Designing a minibinder against an HPt domain protein

The target is a protein from Rhodospirillales that contains an HPt, or histidine phosphotransfer, domain.

Target sequence: MPQPPPSPSEPPPANATPCDREILDMEPMLRNFGGPGPTVTMLYALFLENADELSRVLNERLALGDLDGVRLAAHSAAGAARTAGAGRVADLFGSVEEAALRGDAAVMRRDAAALDRALADVKILIARI

Starting binder, 75 residues: MSEFKRELRKFMRKVKSPYRDGLLEEIERAYDEEDVEPAEPAVEFIAALTGLQEEAAEALRLLRARRRRVRRRRA

Predicted complex (target, then binder):
């Protein structure tokens, strides 16, 4: 009679890993407002709406070859992402801004293409609160 | 209407978002209830998230002055 397989080890409990904090560091916002609530929800929604719009503008300018337009949208979005605590999104926008300044089309396209997933990861973490 | 609310509304009119009116309502309610501790970071975050820091400056100055008065009364 075969012995049943051992139960897989239960994964460690969800915690604030360095990876999660790189996606969205919520500590400053939640501390300012005493935890989740309508104001925090609306501030994150405002950030996401603004970042989605700037990503759309960035991609439109990129398709037109308007590198100054790419740079301006990326600069604005990087600042907003830094303020929201979305460090990975901020790094991607910052990389696109720098690539536009030096005319590095390959890096611009690569890192602009990564923005949708990076923003989706932020949305996942916001939904957990 | 208070000078803070006039300056806040002047700033918030420049915020293009479906969340503008909800955020304005929350901040004004906090101000009316003398719950000024969360109102200041809310204005600061909105300004930074939208790049409208100069437009928010007078509303923030008035909030900070009121926070100091509220803290003195509660100390």
């Amino acid at each position: 009679m075969p012995q049943p397989p051992p139960s897989p080890s239960e994964p460690p409990p969800a915690n604030a890993t360095p990876c999660d904090r790189e996606i969205l560091d919520m500590e400053p916002m939640l501390r300012n407002f005493g935890g989740p609530g309508p104001t925090v929800t609306m501030l994150y929604a405002l950030f996401l709406e603004n970042a989605d719009e700037l990503s759309r503008v960035l991609n439109e300018r990129l398709a037109l070859g308007d590198l100054d337009g790419v740079r301006l949208a990326a600069h604005s979005a990087a600042g907003a992402a830094r303020t929201a605590g979305a460090g990975r999104v901020a790094d991607l926008f910052g990389s696109v801004e720098e690539a536009a300044l030096r005319g590095d089309a390959a890096v611009m396209r690569r890192d602009a293409a990564a923005l949708d997933r990076a923003l989706a990861d932020v949305k996942i973490l916001i939904a957990r609160i | 209407m208070s000078e803070f609310k006039r300056e806040l509304r002047k700033f918030m009119r420049k915020v293009k978002s479906p969340y503008r009116d909800g955020l304005l309502e929350e901040i004004e309610r906090a101000y009316d209830e003398e719950d000024v501790e969360p109102a200041e970071p809310a204005v600061e975050f909105i300004a930074a998230l939208t790049g409208l820091q100069e437009e928010a400056a007078e509303a923030l100055r008035l909030l900070r002055a009121r926070r100091r008065r509220v803290r003195r009364r509660r100390a």

The target's site is helical. Met29, Phe33, Met42, Leu43, Leu46 and Phe47 form an oily surface that continues over Gly79, Ala80, Thr83 and Ala84, while Asn32, Thr39, Glu49 and Asn50 offer polar groups. The binder meets it with its second and third helices and the loop before the second. All structures and changes in binding described here come from computation, not from measurement. Every swap is made in the binder, and each round starts from the current lead, the best design so far.

1. What does glycine in place of Ala48, in the third helix, do? Result: it comes out ahead in the prediction and is kept. Alanine rests against target Thr83, whereas glycine only grazes that residue, Gly79 and Ala80. Binder Pro41 also loses contact with target Phe33. These contacts do not explain the gain.

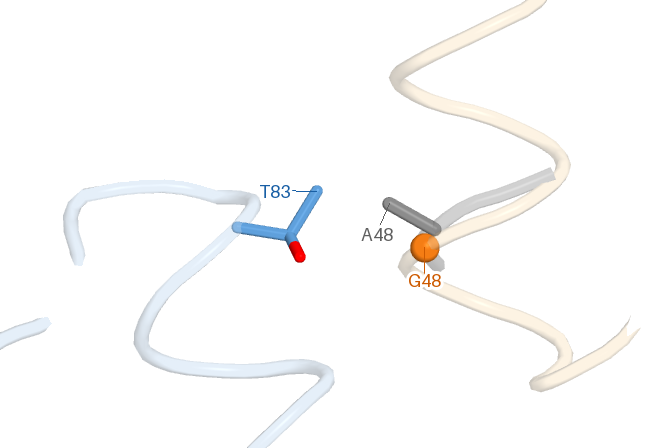
Glycine in place of Ala48 near target Thr83, with old side chains gray, new ones orange and target residues blue. Here and below, any dashes link polar atoms that lie close in one sampled model; the text counts only contacts that most of the models share.

2. How does phenylalanine in place of Leu49, next door, fare? Result: it is predicted to boost binding and joins the lead. Leucine meets target Leu46, Phe47, Ala80 and Thr83. The ring gives up Ala80 but adds target Met29, Leu43 and Ala84, and the backbone hydrogen-bonds to target Asn50. Its shape may suit this oily patch better than leucine's.

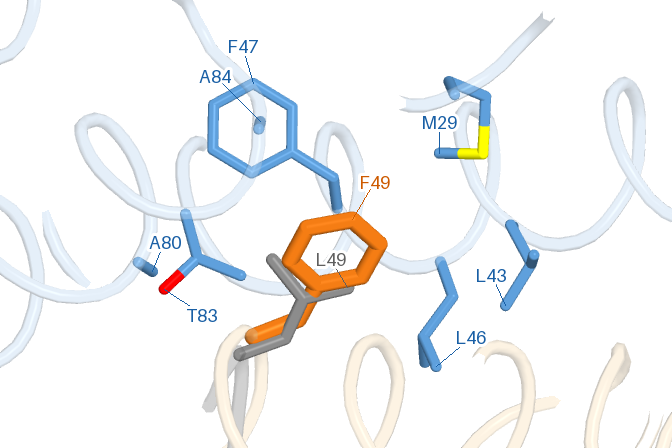
Phenylalanine in place of Leu49, among target Met29, Leu43, Leu46 and Phe47.

3. What about alanine in place of Phe45, a turn earlier? Result: the prediction is about level, so the lead stands. The ring spans target Met29, Phe33, Leu43 and Thr83, while alanine only brushes the last two. The contacts leave it unclear why this costs so little.

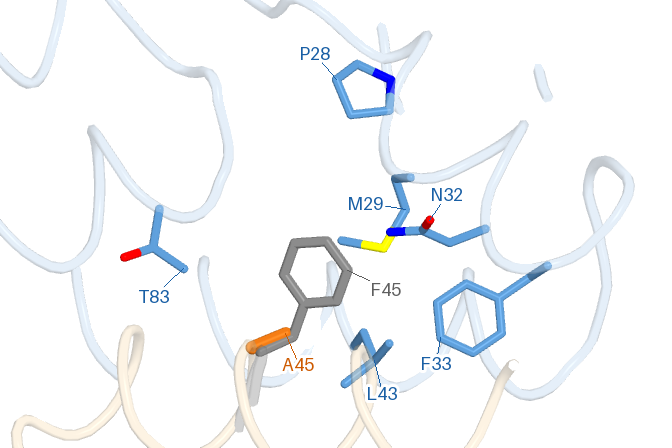
Alanine in place of Phe45, near target Met29, Phe33, Leu43 and Thr83.

4. What happens with lysine in place of Leu23, in the second helix? Result: it scores far below the current lead and is dropped. Leucine lies against target Met42 and Leu43, but lysine retains only Met42. A charge is probably costly here, since oily neighbours cannot replace the water it must shed.

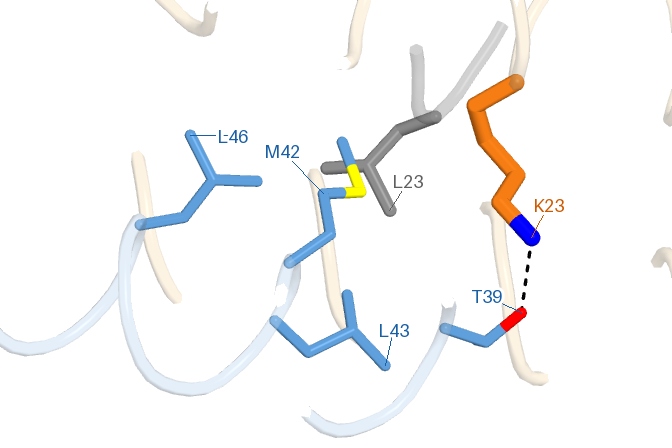
Lysine in place of Leu23, near target Met42 and Leu43.

5. And tyrosine in place of Lys16, in the loop? Result: predicted binding hardly moves, and lysine stays. Both side chains merely skim target Glu49, which suggests that this position is peripheral.

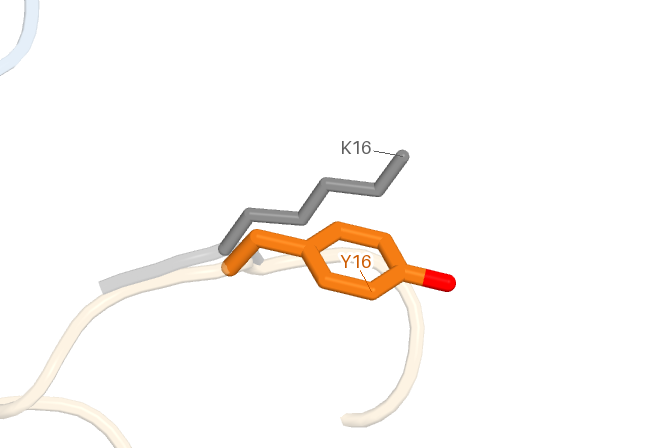
Tyrosine in place of Lys16, with no target residue close enough to draw.

6. How does isoleucine in place of Phe49 compare? Result: it scores about level, and phenylalanine remains. The smaller, branched side chain keeps target Leu46, Phe47 and Thr83, trading Met29, Leu43 and Ala84 for packing against Asn50 and Ala80. Binder Phe45 leaves target Phe33 and picks up Phe47 and Ala84, which may compensate.

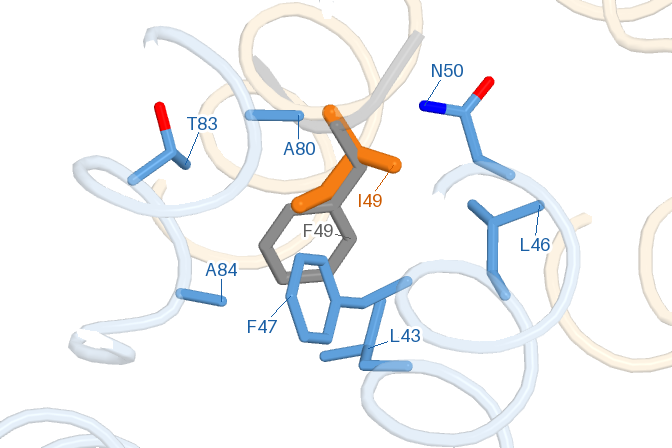
Isoleucine in place of Phe49, among target Leu46, Phe47, Ala80 and Thr83.

7. What comes of glutamine in place of Tyr19, in the second helix, with serine in place of Pro41, in the third? Result: the pair scores above the current lead, and both swaps carry forward. Glutamine keeps tyrosine's contacts with target Met42 and Ala45, adds Leu46 and hydrogen-bonds to Glu49. Serine lies against target Asn32, as proline does, and adds a hydrogen bond to it. Matching these polar groups plausibly helps, but neither swap can be credited alone.

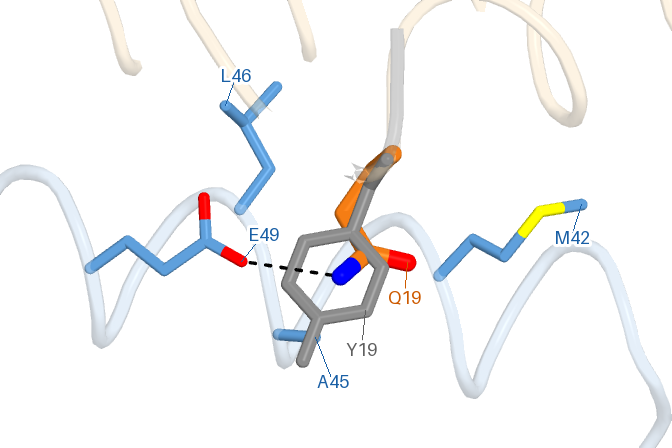
Glutamine in place of Tyr19, near target Met42, Ala45, Leu46 and Glu49.

8. What about valine in place of Pro18, in the loop, with arginine in place of Leu23? Result: the pair comes out far behind in the prediction and is discarded. The binder cannot be placed reliably, so its new contacts are unknown. Proline only grazes target Glu49, whereas leucine covers target Met42 and Leu43. Round 4 makes the charge at position 23 the likelier cause, though valine may contribute.

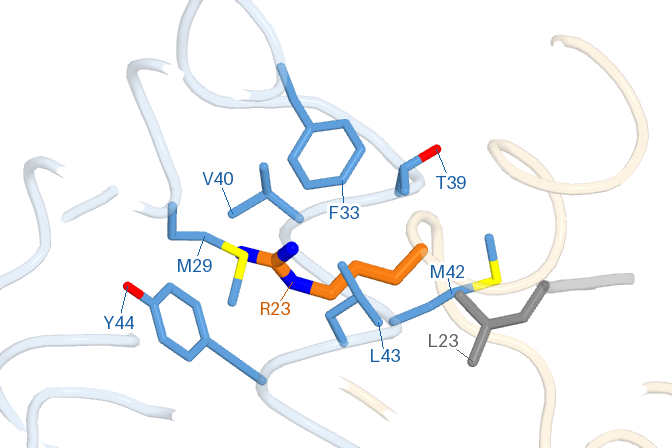
Arginine in place of Leu23, laid onto the earlier design's pose near target Met42 and Leu43.

9. What does arginine in place of Glu26, in the second helix, do? Result: there is no clear predicted change, so glutamate stays. Arginine settles against target Pro38, Thr39 and Met42, which glutamate scarcely reaches. More contact does not necessarily mean stronger predicted binding.

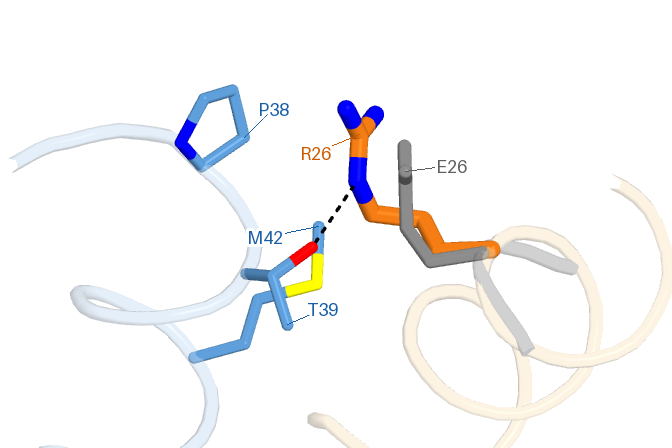
Arginine in place of Glu26, near target Pro38, Thr39 and Met42.

10. How do tyrosine in place of Phe45 and glutamine in place of Gly48 fare together? Result: they roughly tie with the current lead and are not kept. Tyrosine retains most of the ring's contacts and hydrogen-bonds to target Asn32, while glutamine leans on target Thr83. However, binder Ser41 and Phe49 lose their hydrogen bonds to target Asn32 and Asn50, so gains and losses may cancel.

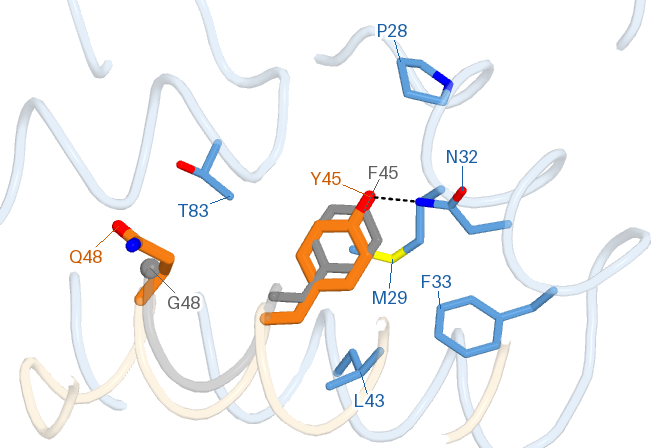
Tyrosine in place of Phe45 and glutamine in place of Gly48, near target Asn32, Phe33 and Thr83.

11. And isoleucine in place of Val15, in the loop? Result: the prediction is much the same, and valine stays. Despite its extra carbon, isoleucine makes only the same glancing contact with target Leu46.

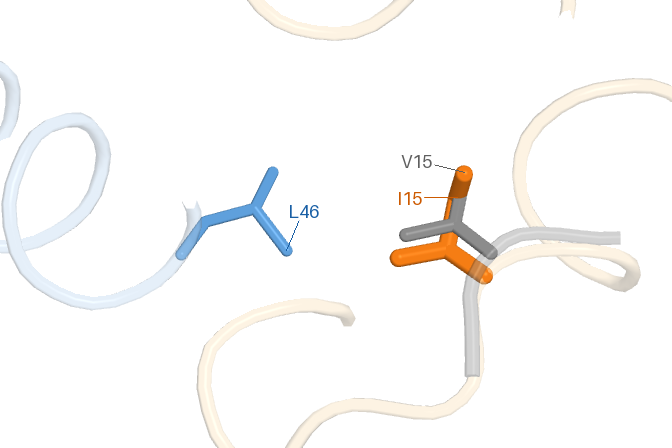
Isoleucine in place of Val15, near target Leu46.

12. What follows from threonine in place of Pro18 with isoleucine in place of Phe49? Result: the pair scores alongside the current lead, which stands. Threonine hydrogen-bonds to target Glu49 through backbone and side chain, but binder Gln19 loses its own bond there. One partner seems simply to replace another. Isoleucine repeats its contacts from round 6.

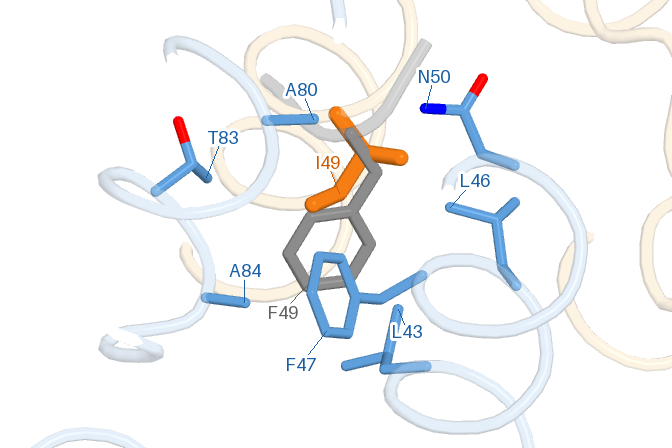
Isoleucine in place of Phe49, near target Leu46, Phe47, Asn50 and Thr83.

13. What does lysine in place of Gln19 do? Result: predicted binding holds steady, and glutamine is retained. Lysine keeps target Met42 and Ala45 but loses Leu46 and the hydrogen bond to Glu49. That bond appears dispensable, perhaps because attraction between opposite charges makes up for it.

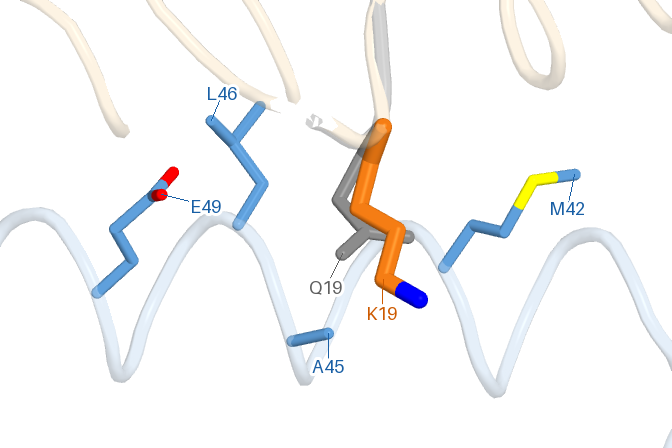
Lysine in place of Gln19, near target Met42, Ala45 and Glu49.

14. What about phenylalanine in place of Ile46 with alanine in place of Gly48, both in the third helix? Result: the prediction shows little difference, and neither is adopted. The ring keeps isoleucine's contact with target Leu46 but loses Leu43, while alanine again rests on target Thr83. Their separate effects cannot be told apart.

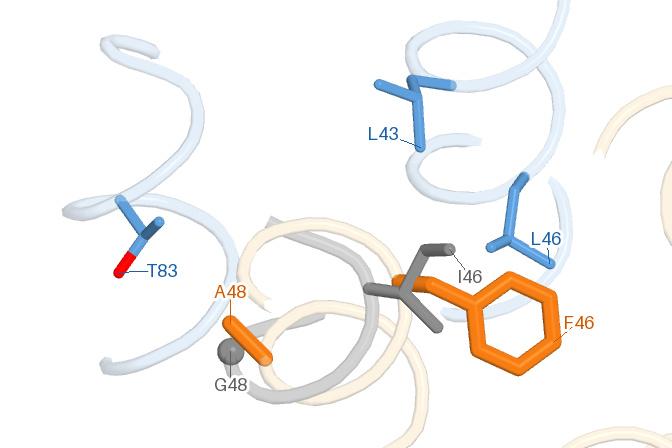
Phenylalanine in place of Ile46 and alanine in place of Gly48, near target Leu43, Leu46 and Thr83.

15. How does valine in place of Phe49 compare? Result: it comes out about even, leaving the lead unchanged. Valine meets target Leu46, Phe47, Ala80 and Thr83 and preserves the backbone bond to Asn50. Binder Phe45 again picks up target Phe47 and Ala84, possibly covering for the missing ring. Size alone evidently does not explain phenylalanine's advantage over leucine.

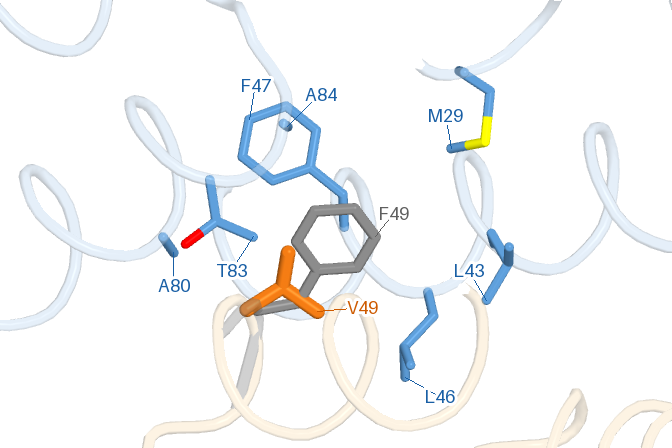
Valine in place of Phe49, among target Leu46, Phe47, Ala80 and Thr83.

16. What happens with serine in place of Gly48? Result: it scores on a par with the current lead, and glycine stays. Serine makes closer contact with target Thr83 and hydrogen-bonds to it. Binder Phe49 gains target Ala80 but loses its backbone bond to target Asn50, perhaps an even trade.

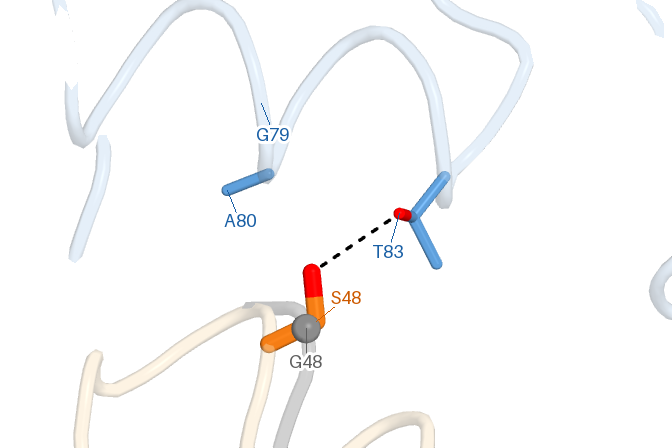
Serine in place of Gly48, near target Gly79, Ala80 and Thr83.

17. And asparagine in place of Glu26? Result: predicted binding is essentially unchanged, and the swap is set aside. Asparagine turns a faint contact with target Thr39 into a hydrogen bond, which may be worth little more than the bonds to water it replaces.

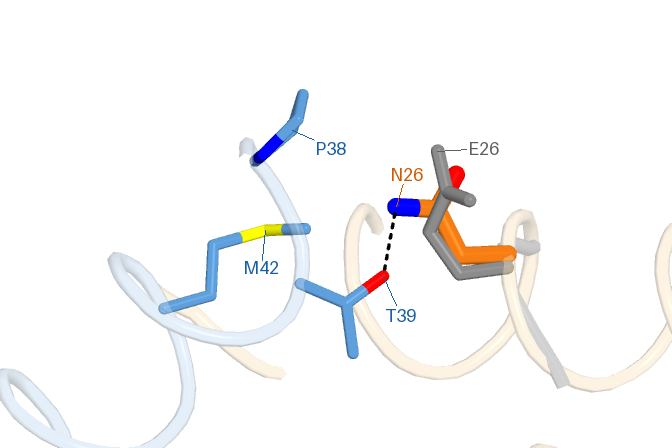
Asparagine in place of Glu26, near target Pro38, Thr39 and Met42.

18. What comes of proline in place of Gly22, in the second helix, with methionine in place of Phe49? Result: the pair is predicted to diminish binding and is dropped. Proline presses on target Met42, which glycine only brushes, while methionine loses target Met29 and Leu43. Binder Gln19 also loses target Leu46, and binder Ser41 its bond to target Asn32. Proline may strain the helix, or flexible methionine may fit less well, but neither swap is tested alone.

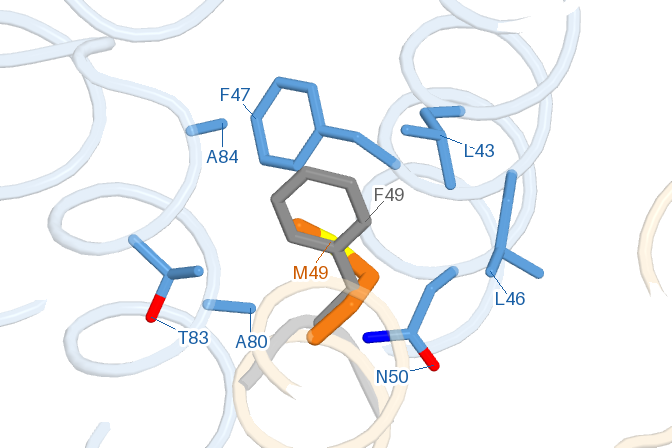
Methionine in place of Phe49, among target Leu46, Phe47, Thr83 and Ala84.

The best design is the lead from round 7, carrying Gln19, Ser41, Gly48 and Phe49. It scores far above the starting binder, and its interface is predicted with confidence.

Final binder: MSEFKRELRKFMRKVKSPQRDGLLEEIERAYDEEDVEPAESAVEFIAGFTGLQEEAAEALRLLRARRRRVRRRRA

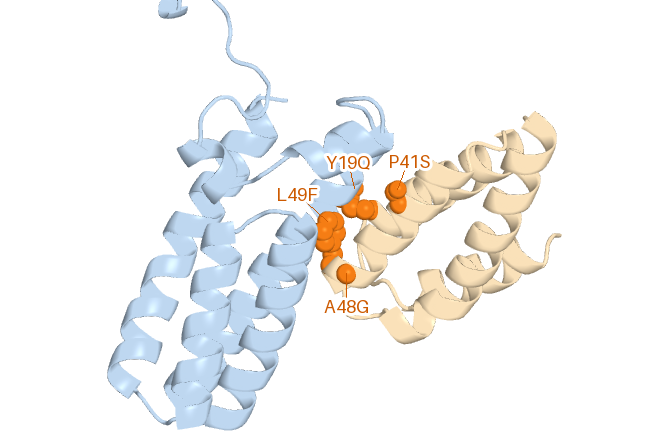
The final complex, with the target pale blue, the binder pale orange and side chains that differ from the start as orange spheres.

What, then, does this target want? The predictions favor an oily core, with binder Leu23 on target Met42 and Leu43, binder Ile46 and Thr50 on target Leu46, and binder Pro38, Ala42 and Phe45 around target Phe33, although position 45 tolerates alanine. At binder position 49 they prefer phenylalanine to leucine, with isoleucine and valine doing about as well as the ring. At position 48, glycine or serine serves.

Around that core, they favor binder Gln19 and Ser41 as a pair, facing target Glu49 and Asn32, while binder Ser17 keeps its hydrogen bond to Glu49. Extra contacts from binder positions 18 and 26 bring no clear predicted gain. The predictions disfavor proline at 22 combined with methionine at 49 and, above all, a positive charge in place of Leu23.